# Nanobody substitutions against a putative nucleotidyltransferase from Bacteroidota

Target sequence: MEIINIHTKTLERLCQKYSVKRMYVFGSVTTPLFTQESDLDFLIDFDDKLDFATYANNFFLLQEELSNLFHRKIDLITEKSLRNPYLIESINASKKMIYGSE

Starting nanobody, numbered sequentially rather than by an antibody scheme: DVQLVESGGGSVQAGGSLRLSCAASGKTSNIHGMGWFRQAPGKEREGVAAGYTGIGSTYYADSVKGRFTVSLDNAENTVYLQMNSLKPEDTALYYCAAAEFTYPGGGYYFLKAYWGQGTQVTVSS

Predicted structure:
Amino acid sequence: MEIINIHTKTLERLCQKYSVKRMYVFGSVTTPLFTQESDLDFLIDFDDKLDFATYANNFFLLQEELSNLFHRKIDLITEKSLRNPYLIESINASKKMIYGSE
Amino acid sequence: DVQLVESGGGSVQAGGSLRLSCAASGKTSNIHGMGWFRQAPGKEREGVAAGYTGIGSTYYADSVKGRFTVSLDNAENTVYLQMNSLKPEDTALYYCAAAEFTYPGGGYYFLKAYWGQGTQVTVSS
Repeated sequence: MEIINIHTKTLERLCQKYSVKRMYVFGSVTTPLFTQESDLDFLIDFDDKLDFATYANNFFLLQEELSNLFHRKIDLITEKSLRNPYLIESINASKKMIYGSE
Repeated sequence: DVQLVESGGGSVQAGGSLRLSCAASGKTSNIHGMGWFRQAPGKEREGVAAGYTGIGSTYYADSVKGRFTVSLDNAENTVYLQMNSLKPEDTALYYCAAAEFTYPGGGYYFLKAYWGQGTQVTVSS
């Protein structure tokens, strides 16, 4: 979590820039198993009012900016893409909100 | 993983045309959207054009509408960008992008994005 906390202000600016309503981290970054070689896993929800073209551009551009910020592979997932109940349960067990509110 | 390789960049005079292509390889079965972004020196990367097979839609930035055409070849996992009536302001590094996404409940939700390395387009006046 320390790597996330260092960049709190930048992450807030990126969420505002790309109309992200909520952002979580999950997986290894929330555990002692996190290493310099670990991927970063983000779970996001965009503003509901985005048209599809804007939503798509924002998804691509946010992923690119996160990759540049953290210098590692970024797995960026939208909340609405999740359908596998076992994956949902696993993510919910580890996720930590870093931007937004319920 | 998925790898994207762009080709077709180069230098042309204003008013000219270029055709970019980008082939996806690797685990491509879940790729349902491909498109093009560009980044001019000192500017932020911006979306140019994209196609999404699941919804049958194409998207164009206002600055390229009527001049650029995106097309997808799903059998070859390849996206093309036909660029006509090129202007000096179209000069940029053009990046191919691809997305995995799902259609649960009739919605379109992104899972993962992939980027190419970019191909240079230079338009001289």

All structures and effects on binding described here are computed, and none has been tested experimentally.

## Design 1: Ser57→Lys, Pro104→Arg, Leu111→Arg

In the nanobody's CDR3, Pro104 rests on target Arg83 and Leu111 on target Ser81, while Ser57 in CDR2 has no steady partner. Replacing all three is predicted to be beneficial, and this design becomes the incumbent.

Arg104 packs against target Lys80 and hydrogen-bonds to the backbone of Lys80 and Leu82, Arg111 lies on target Ile77, and Lys57 stays free. Binder Thr102 and Tyr103 also gain hydrogen bonds, to target Ser81 and Arg83 respectively. Arginine suits exposed backbone carbonyls, so better anchoring of CDR3 is plausible, although no substitution can be credited individually.

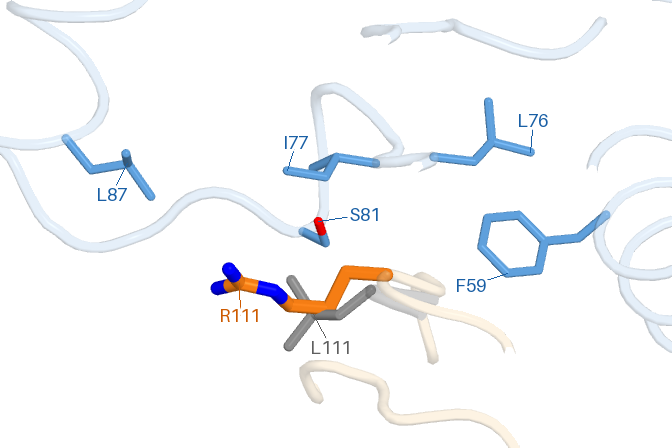
Leu111→Arg beside target Phe59, Leu76, Ile77 and Ser81, with the old side chain gray, the new one orange and target residues blue. Throughout, dashed lines are the polar contacts of just the one model drawn; the text counts only contacts that most of the models share.

## Design 2: Thr102→Asp, Phe110→Met

Thr102 packs on target Ser81 and Arg83 and hydrogen-bonds to the Ser81 backbone. Phe110 sits among target Phe52, Tyr55, Ala56, Phe59 and Phe60, its backbone bonded to Tyr55 and Thr78. The pair is computed to be neutral, so the incumbent stays.

Asp102 trades Ser81 for a salt bridge with target Arg83. Met110 still reaches target Tyr55, Phe59 and Phe60 but loses Phe52 and Ala56. Methionine may be an adequate hydrophobic substitute, or the salt bridge may offset its poorer fit.

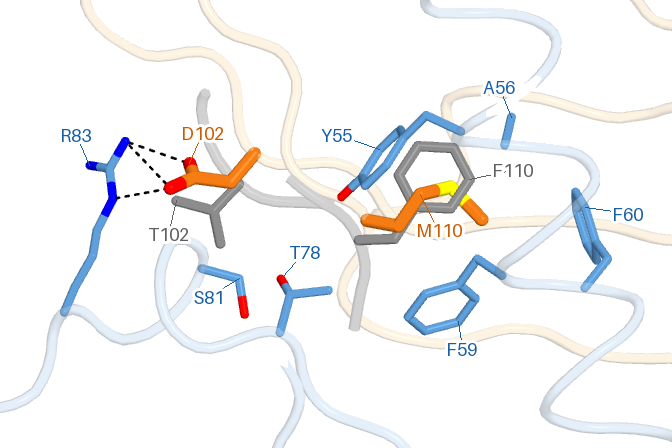
Phe110→Met and Thr102→Asp with target Tyr55, Phe59, Phe60, Ser81 and Arg83.

## Design 3: Ile55→Val, Thr102→Val

Ile55 in CDR2 touches target Phe52, and Thr102 lies against target Ser81 and Arg83. With valine at both positions, predicted affinity is essentially unchanged, and neither is adopted here.

Both valines preserve the packing, and binder Tyr52 gains contact with target Ala56. Valine has threonine's shape without its hydroxyl, which suggests that the hydrogen bond from position 102 is dispensable.

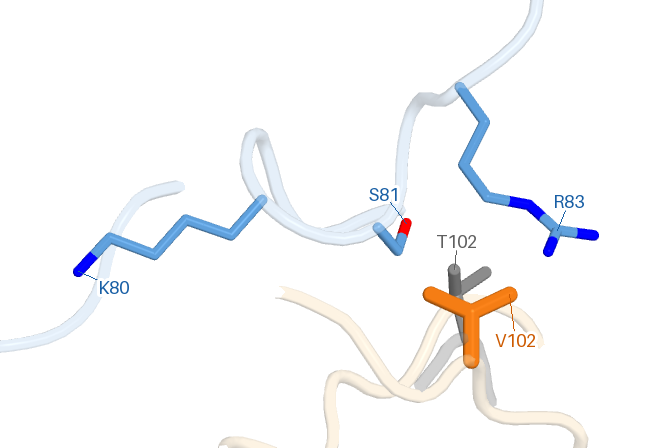
Thr102→Val beside target Lys80, Ser81 and Arg83.

## Design 4: Ile55→Val, Ala99→Phe, Arg104→Lys, Tyr108→Phe

Ile55 contacts target Phe52, Ala99 lies on target Phe60, Arg104 bonds to the target backbone at Lys80 and Leu82, and Tyr108 grazes target Phe52 and Tyr55. The calculation strongly disfavors this set, and it is dropped.

No reliable binding geometry emerges. Val55 was tolerated before, so suspicion falls on the others. A phenyl ring at 99 could crowd target Phe60, and lysine cannot reproduce arginine's spread of hydrogen bonds.

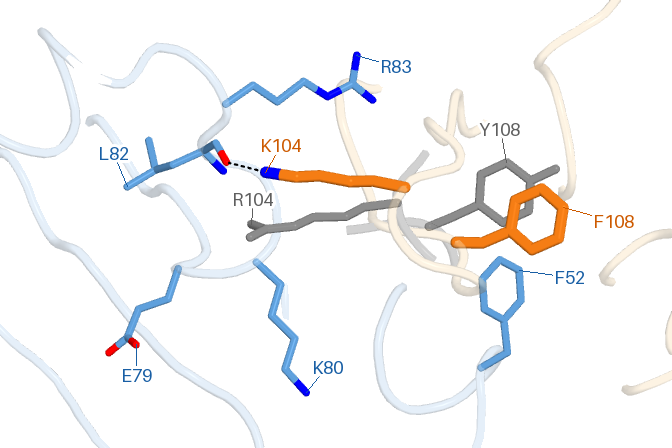
Arg104→Lys and Tyr108→Phe with target Phe52, Lys80, Leu82 and Arg83.

## Design 5: Tyr52→Lys, Ala98→Leu, Tyr103→Ser

Binder Tyr52 packs on target Phe52, Ala98 only brushes target Phe60, and the backbone of Tyr103 bonds to target Arg83. Predicted affinity decreases, leaving the incumbent in place.

The new residues keep much the same contacts, but binder Tyr59 loses target Phe52 and framework Arg45 loses target Leu61, despite some new packing around target Asn57. Lysine may be a poorer neighbor for a phenyl ring than tyrosine is, though the cause is not isolated.

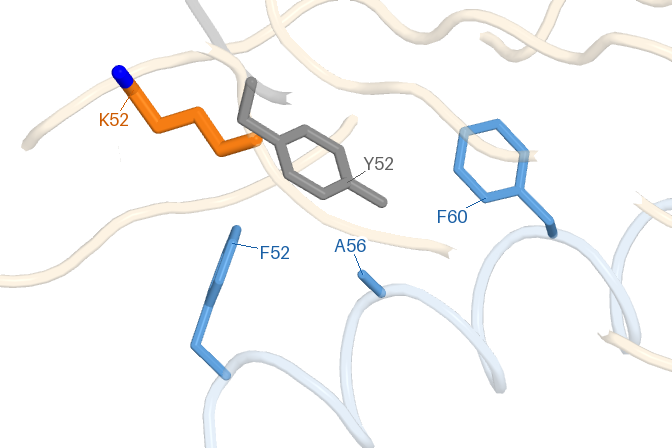
Tyr52→Lys beside target Phe52, Ala56 and Phe60.

## Design 6: Tyr52→Leu, Tyr59→Asn, Tyr108→Lys, Phe110→Pro

All four binder aromatics touch target Phe52, Tyr108 only lightly. Tyr59 also covers target Ala53, and Phe110 reaches into the cluster of target Tyr55, Phe59 and Phe60. Their joint replacement is expected to reduce affinity sharply and is rejected.

The nanobody can no longer be placed with confidence. Probably too much aromatic packing has gone, and proline also lacks the amide hydrogen that position 110 could offer the target.

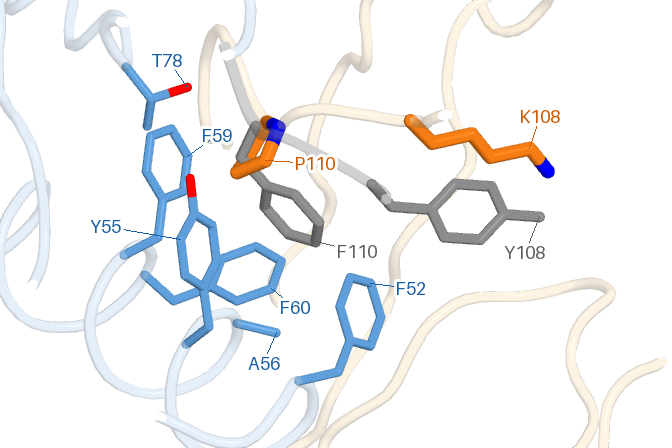
Phe110→Pro and Tyr108→Lys among target Phe52, Tyr55, Phe59, Phe60 and Thr78.

## Design 7: Ala97→Tyr

Ala97, at the base of CDR3, packs against target Phe60. This single substitution is predicted to be severely deleterious, and alanine is retained.

The model finds no convincing complex. The likely explanation is steric: a methyl group leaves room for the target's ring, whereas tyrosine would occupy that space or distort the base of the loop.

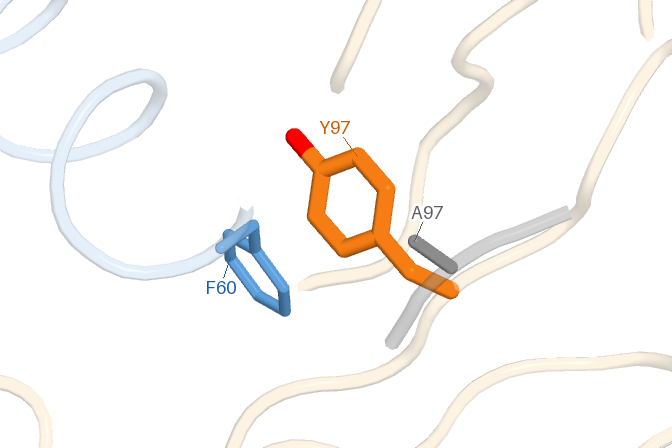
Ala97→Tyr next to target Phe60.

## Design 8: Ile55→Val, Phe101→Tyr, Thr102→Val, Tyr103→Glu

Ile55 meets target Phe52, Phe101 has no lasting contact, Thr102 sits on target Ser81 and Arg83, and the Tyr103 backbone bonds to Arg83. The combination is favored by the calculation and becomes the new incumbent.

The valines pack as in design 3, Tyr101 remains free, and Glu103 only skims target Arg83. Since the valines alone were neutral, the gain presumably involves position 101 or 103. A carboxylate near Arg83 could help electrostatically, but no salt bridge appears.

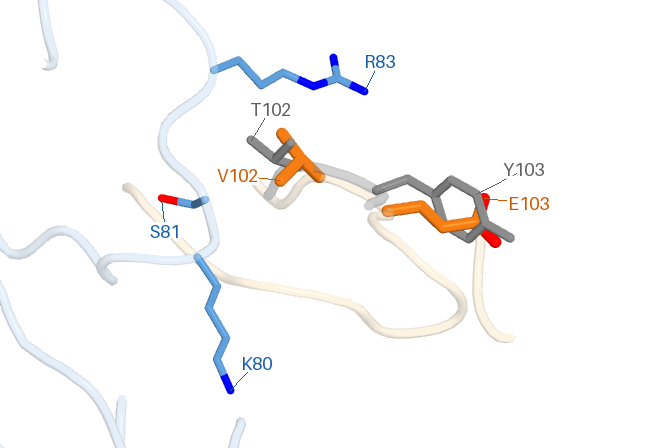
Thr102→Val and Tyr103→Glu beside target Lys80, Ser81 and Arg83.

## Design 9: Tyr52→Phe, Ala98→Trp, Lys112→Met

Binder Tyr52 now covers target Phe52 and Ala56. Ala98 is marginally in contact with target Phe60, as Lys112 is with target Phe59 and Leu76. These substitutions are computed to be unfavorable and are not kept.

The new phenylalanine holds target Phe52 but loses Ala56, and Trp98 adds no real packing. Met112 gains a main-chain hydrogen bond with target Leu76, while binder Arg104 comes close to the like charge of target Arg83. The lost packing and this repulsion may outweigh the new bond.

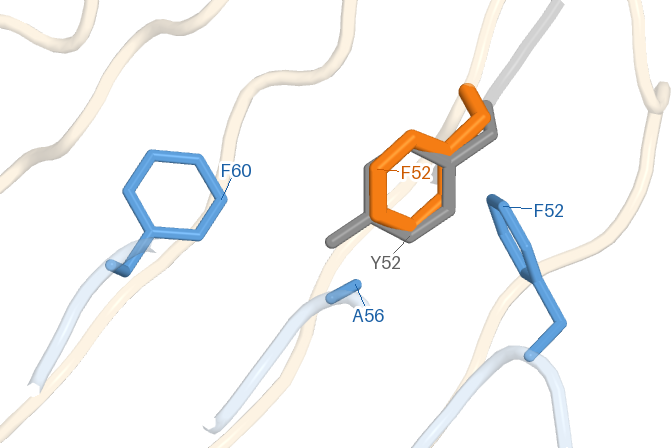
Tyr52→Phe with target Phe52, Ala56 and Phe60.

## Design 10: His32→Asn

His32 in CDR1 has no steady contact with the target. Predicted affinity increases with asparagine, which is carried into the incumbent.

Asn32 makes no steady contact either, so the interface does not explain the gain. An indirect effect on loop conformation is possible.

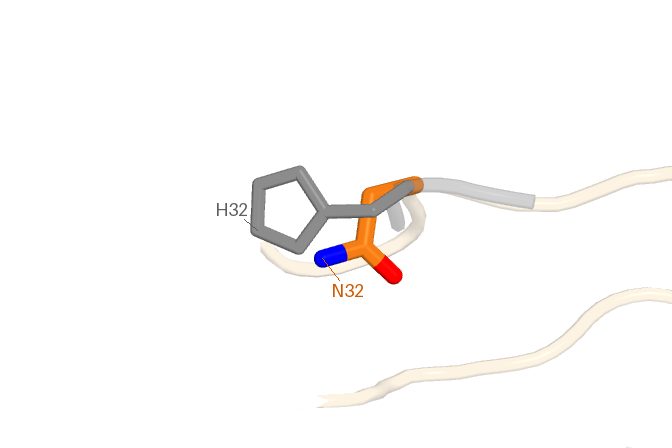
His32→Asn, with no target residue close enough to be drawn.

## Design 11: Tyr59→Arg, Ala99→Tyr, Arg104→His, Tyr108→Asp

Tyr59 and Tyr108 both pack on target Phe52, Ala99 on target Phe60, and Arg104 bonds to the target backbone at Lys80 and Leu82. A large loss of affinity is predicted, so the incumbent stands.

There is no trustworthy pose to inspect. Charged groups replace two rings beside a hydrophobic patch, position 99 again becomes bulky, and histidine lacks arginine's reach. Any of these could be responsible.

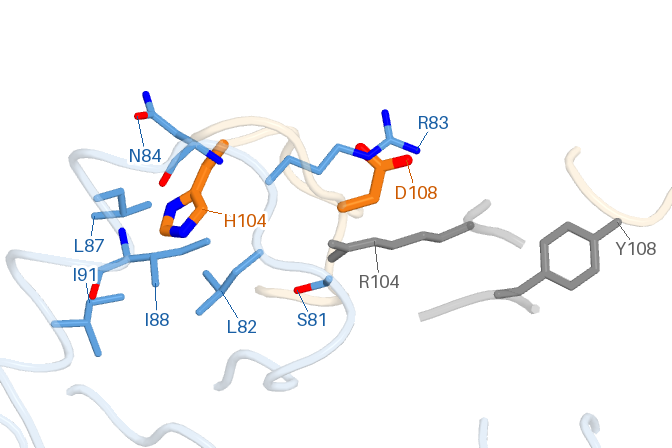
Arg104→His and Tyr108→Asp laid onto the earlier design's pose, near target Ser81, Leu82, Arg83 and Asn84.

## Design 12: Gly54→Leu, Arg111→Ala

Gly54 in CDR2 has no steady partner, and Arg111 now lies against target Ser81. This pair is expected to enhance affinity and takes over as the incumbent.

Leu54 stays off the target, and Ala111 only lightly touches target Phe59, Leu76, Ile77 and Ser81. The backbones of binder Phe110 and Ala113 gain hydrogen bonds to target Ser81 and Gln63 respectively, while binder Trp115 loses its bond to Gln63. A smaller residue at 111 may let the loop settle closer, although Leu54 could contribute indirectly.

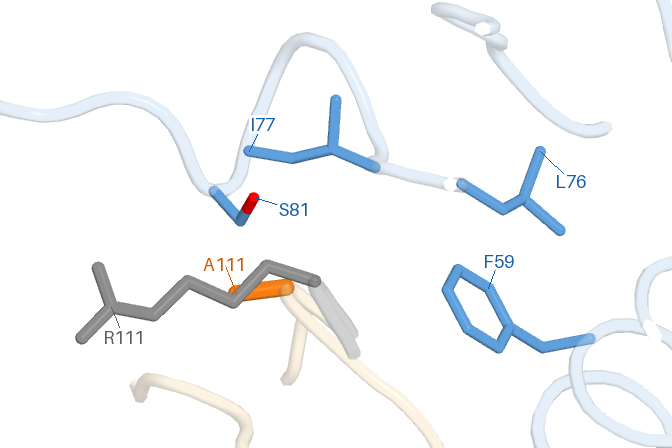
Arg111→Ala beside target Phe59, Leu76, Ile77 and Ser81.

## Design 13: Tyr59→Glu, Tyr108→Arg, Ala113→Ile, Tyr114→Phe

Tyr59 and Tyr108 flank target Phe52. Ala113 packs on target Phe59 and Phe60 and bonds to Gln63, while Tyr114 is peripheral to target Phe60 and Gln63. The set is computed to be highly unfavorable and is discarded.

The binding mode becomes undefined. Reversing the charges tried at 59 and 108 in design 11 brings no rescue, consistent with a need for uncharged rings. Isoleucine may also be too large at 113.

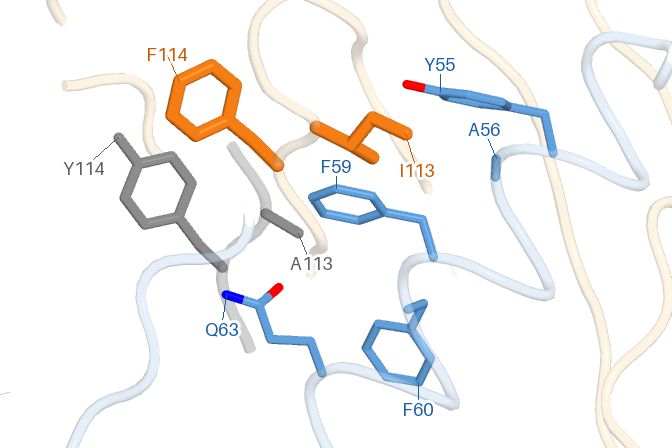
Ala113→Ile and Tyr114→Phe with target Phe59, Phe60 and Gln63.

## Design 14: Leu54→Gly, Val55→Pro, Arg104→Ser, Ala111→Leu

Leu54 is free, Val55 touches target Phe52, Arg104 bonds to the backbone of target Lys80 and Leu82, and Ala111 sits loosely near target Ser81. The calculation disfavors the variant, and the incumbent remains.

Pro55 keeps its contact, Gly54 has none, and Leu111 packs no better than alanine. Ser104 bonds to target Arg83 in place of arginine's partners, and binder Phe110 loses its bond to target Ser81. Weaker anchoring of CDR3 is one plausible cause.

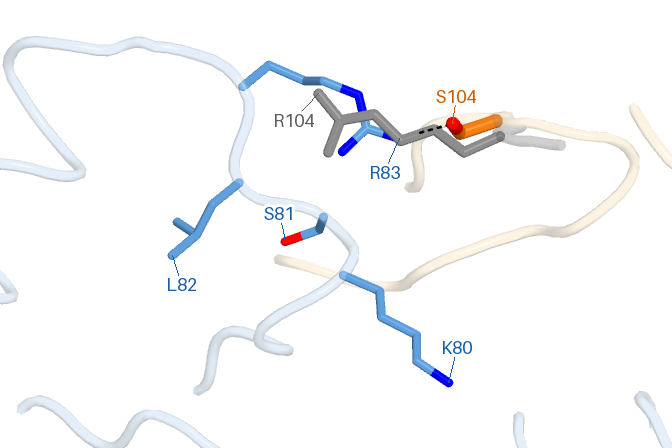
Arg104→Ser beside target Lys80, Ser81, Leu82 and Arg83.

## Design 15: Ala97→His, Tyr108→Phe, Tyr109→Arg

Ala97 contacts target Phe60, Tyr108 target Phe52, and Tyr109 target Lys80 and Ser81. Predicted affinity decreases steeply, and all three are rejected.

No dependable arrangement of the complex is found. Histidine at 97 probably crowds the site as tyrosine did, and Arg109 would bring positive charge toward target Lys80.

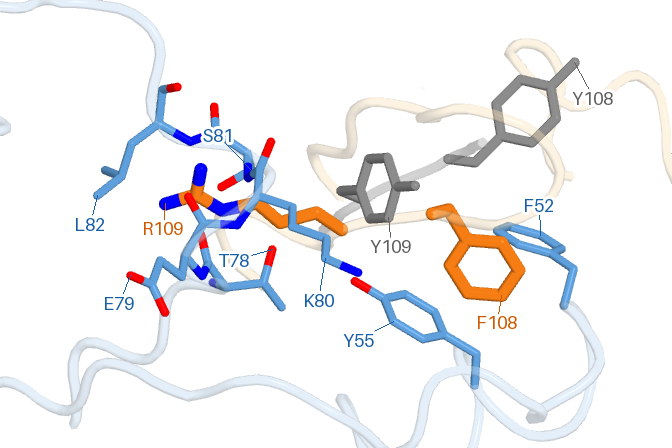
Tyr109→Arg and Tyr108→Phe laid onto the earlier design's pose, near target Phe52, Tyr55, Lys80 and Ser81.

## Design 16: Phe110→Val, Ala111→Leu

Phe110 fills the target's aromatic cluster, its backbone bonded to target Tyr55, Thr78 and Ser81, while Ala111 makes only glancing contacts. The pair is predicted to be deleterious and is set aside.

Val110 loses target Phe52 and Phe60 and the bonds to Thr78 and Ser81, and Leu111 adds no firm contact. Valine seems too short to span a site where the longer methionine was tolerated, although leucine may share the blame.

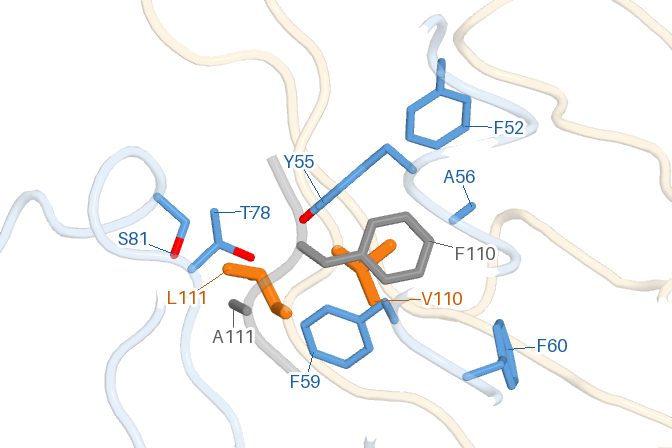
Phe110→Val and Ala111→Leu among target Phe52, Tyr55, Phe59, Phe60, Thr78 and Ser81.

## Design 17: Val55→Pro

Val55 packs on target Phe52. Proline alone is expected to reduce affinity, so valine stays.

Pro55 still touches the same ring, and the contacts do not account for the loss. Since both isoleucine and valine are accepted, proline's constraint on the CDR2 backbone may be the problem, and it may also have contributed in design 14.

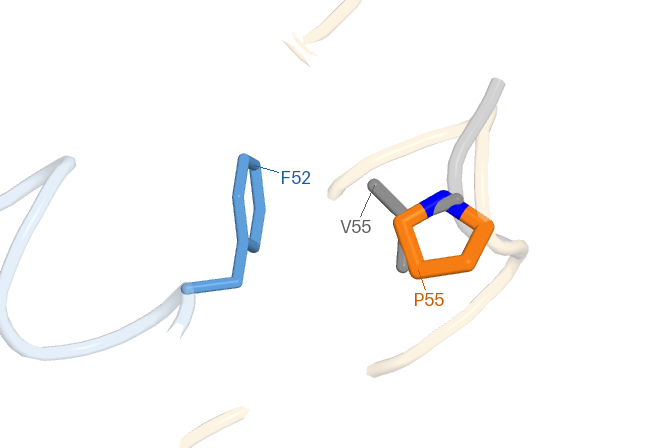
Val55→Pro against target Phe52.

## The final design

Design 12 is the best overall, with a confidently modeled interface and a large predicted improvement over the start. It carries His32→Asn, Gly54→Leu, Ile55→Val, Ser57→Lys, Phe101→Tyr, Thr102→Val, Tyr103→Glu, Pro104→Arg and Leu111→Ala.

Final sequence: DVQLVESGGGSVQAGGSLRLSCAASGKTSNINGMGWFRQAPGKEREGVAAGYTLVGKTYYADSVKGRFTVSLDNAENTVYLQMNSLKPEDTALYYCAAAEYVERGGGYYFAKAYWGQGTQVTVSS

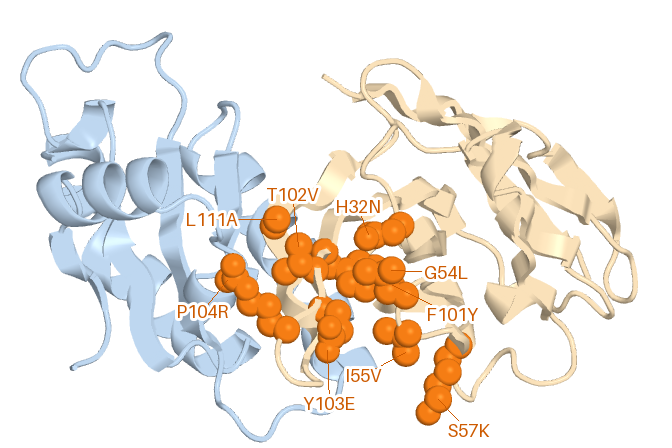
The final complex, with the target pale blue, the binder pale orange and side chains that differ from the start as orange spheres.

## What the predictions favor against this target

The modeled interface centers on target Phe52, Tyr55, Phe59 and Phe60. The predictions favor a long hydrophobic side chain at binder position 110, such as phenylalanine, with a backbone free to hydrogen-bond. They also favor keeping binder tyrosines 52, 59 and 108 around target Phe52, although none was changed alone, with valine or isoleucine at 55.

Target Phe60 appears to need room. Alanine is favored at binder 97 and, on less direct evidence, at 99 and 113, with framework Phe37 and Trp115 completing the packing. At the edge, binder Glu44 and Arg45 form salt bridges with target Lys17 and Glu64 respectively.

Along the target stretch from Lys80 to Arg83, the preferred binder has Arg104 bonding to the backbone, Tyr109 and a compact residue at 102 for packing, and alanine nearby at 111. Asn32 is also favored, despite making no steady contact. The calculations argue against rings at 97 or 99, charges in place of the interface tyrosines, proline at 55, and short side chains at 110.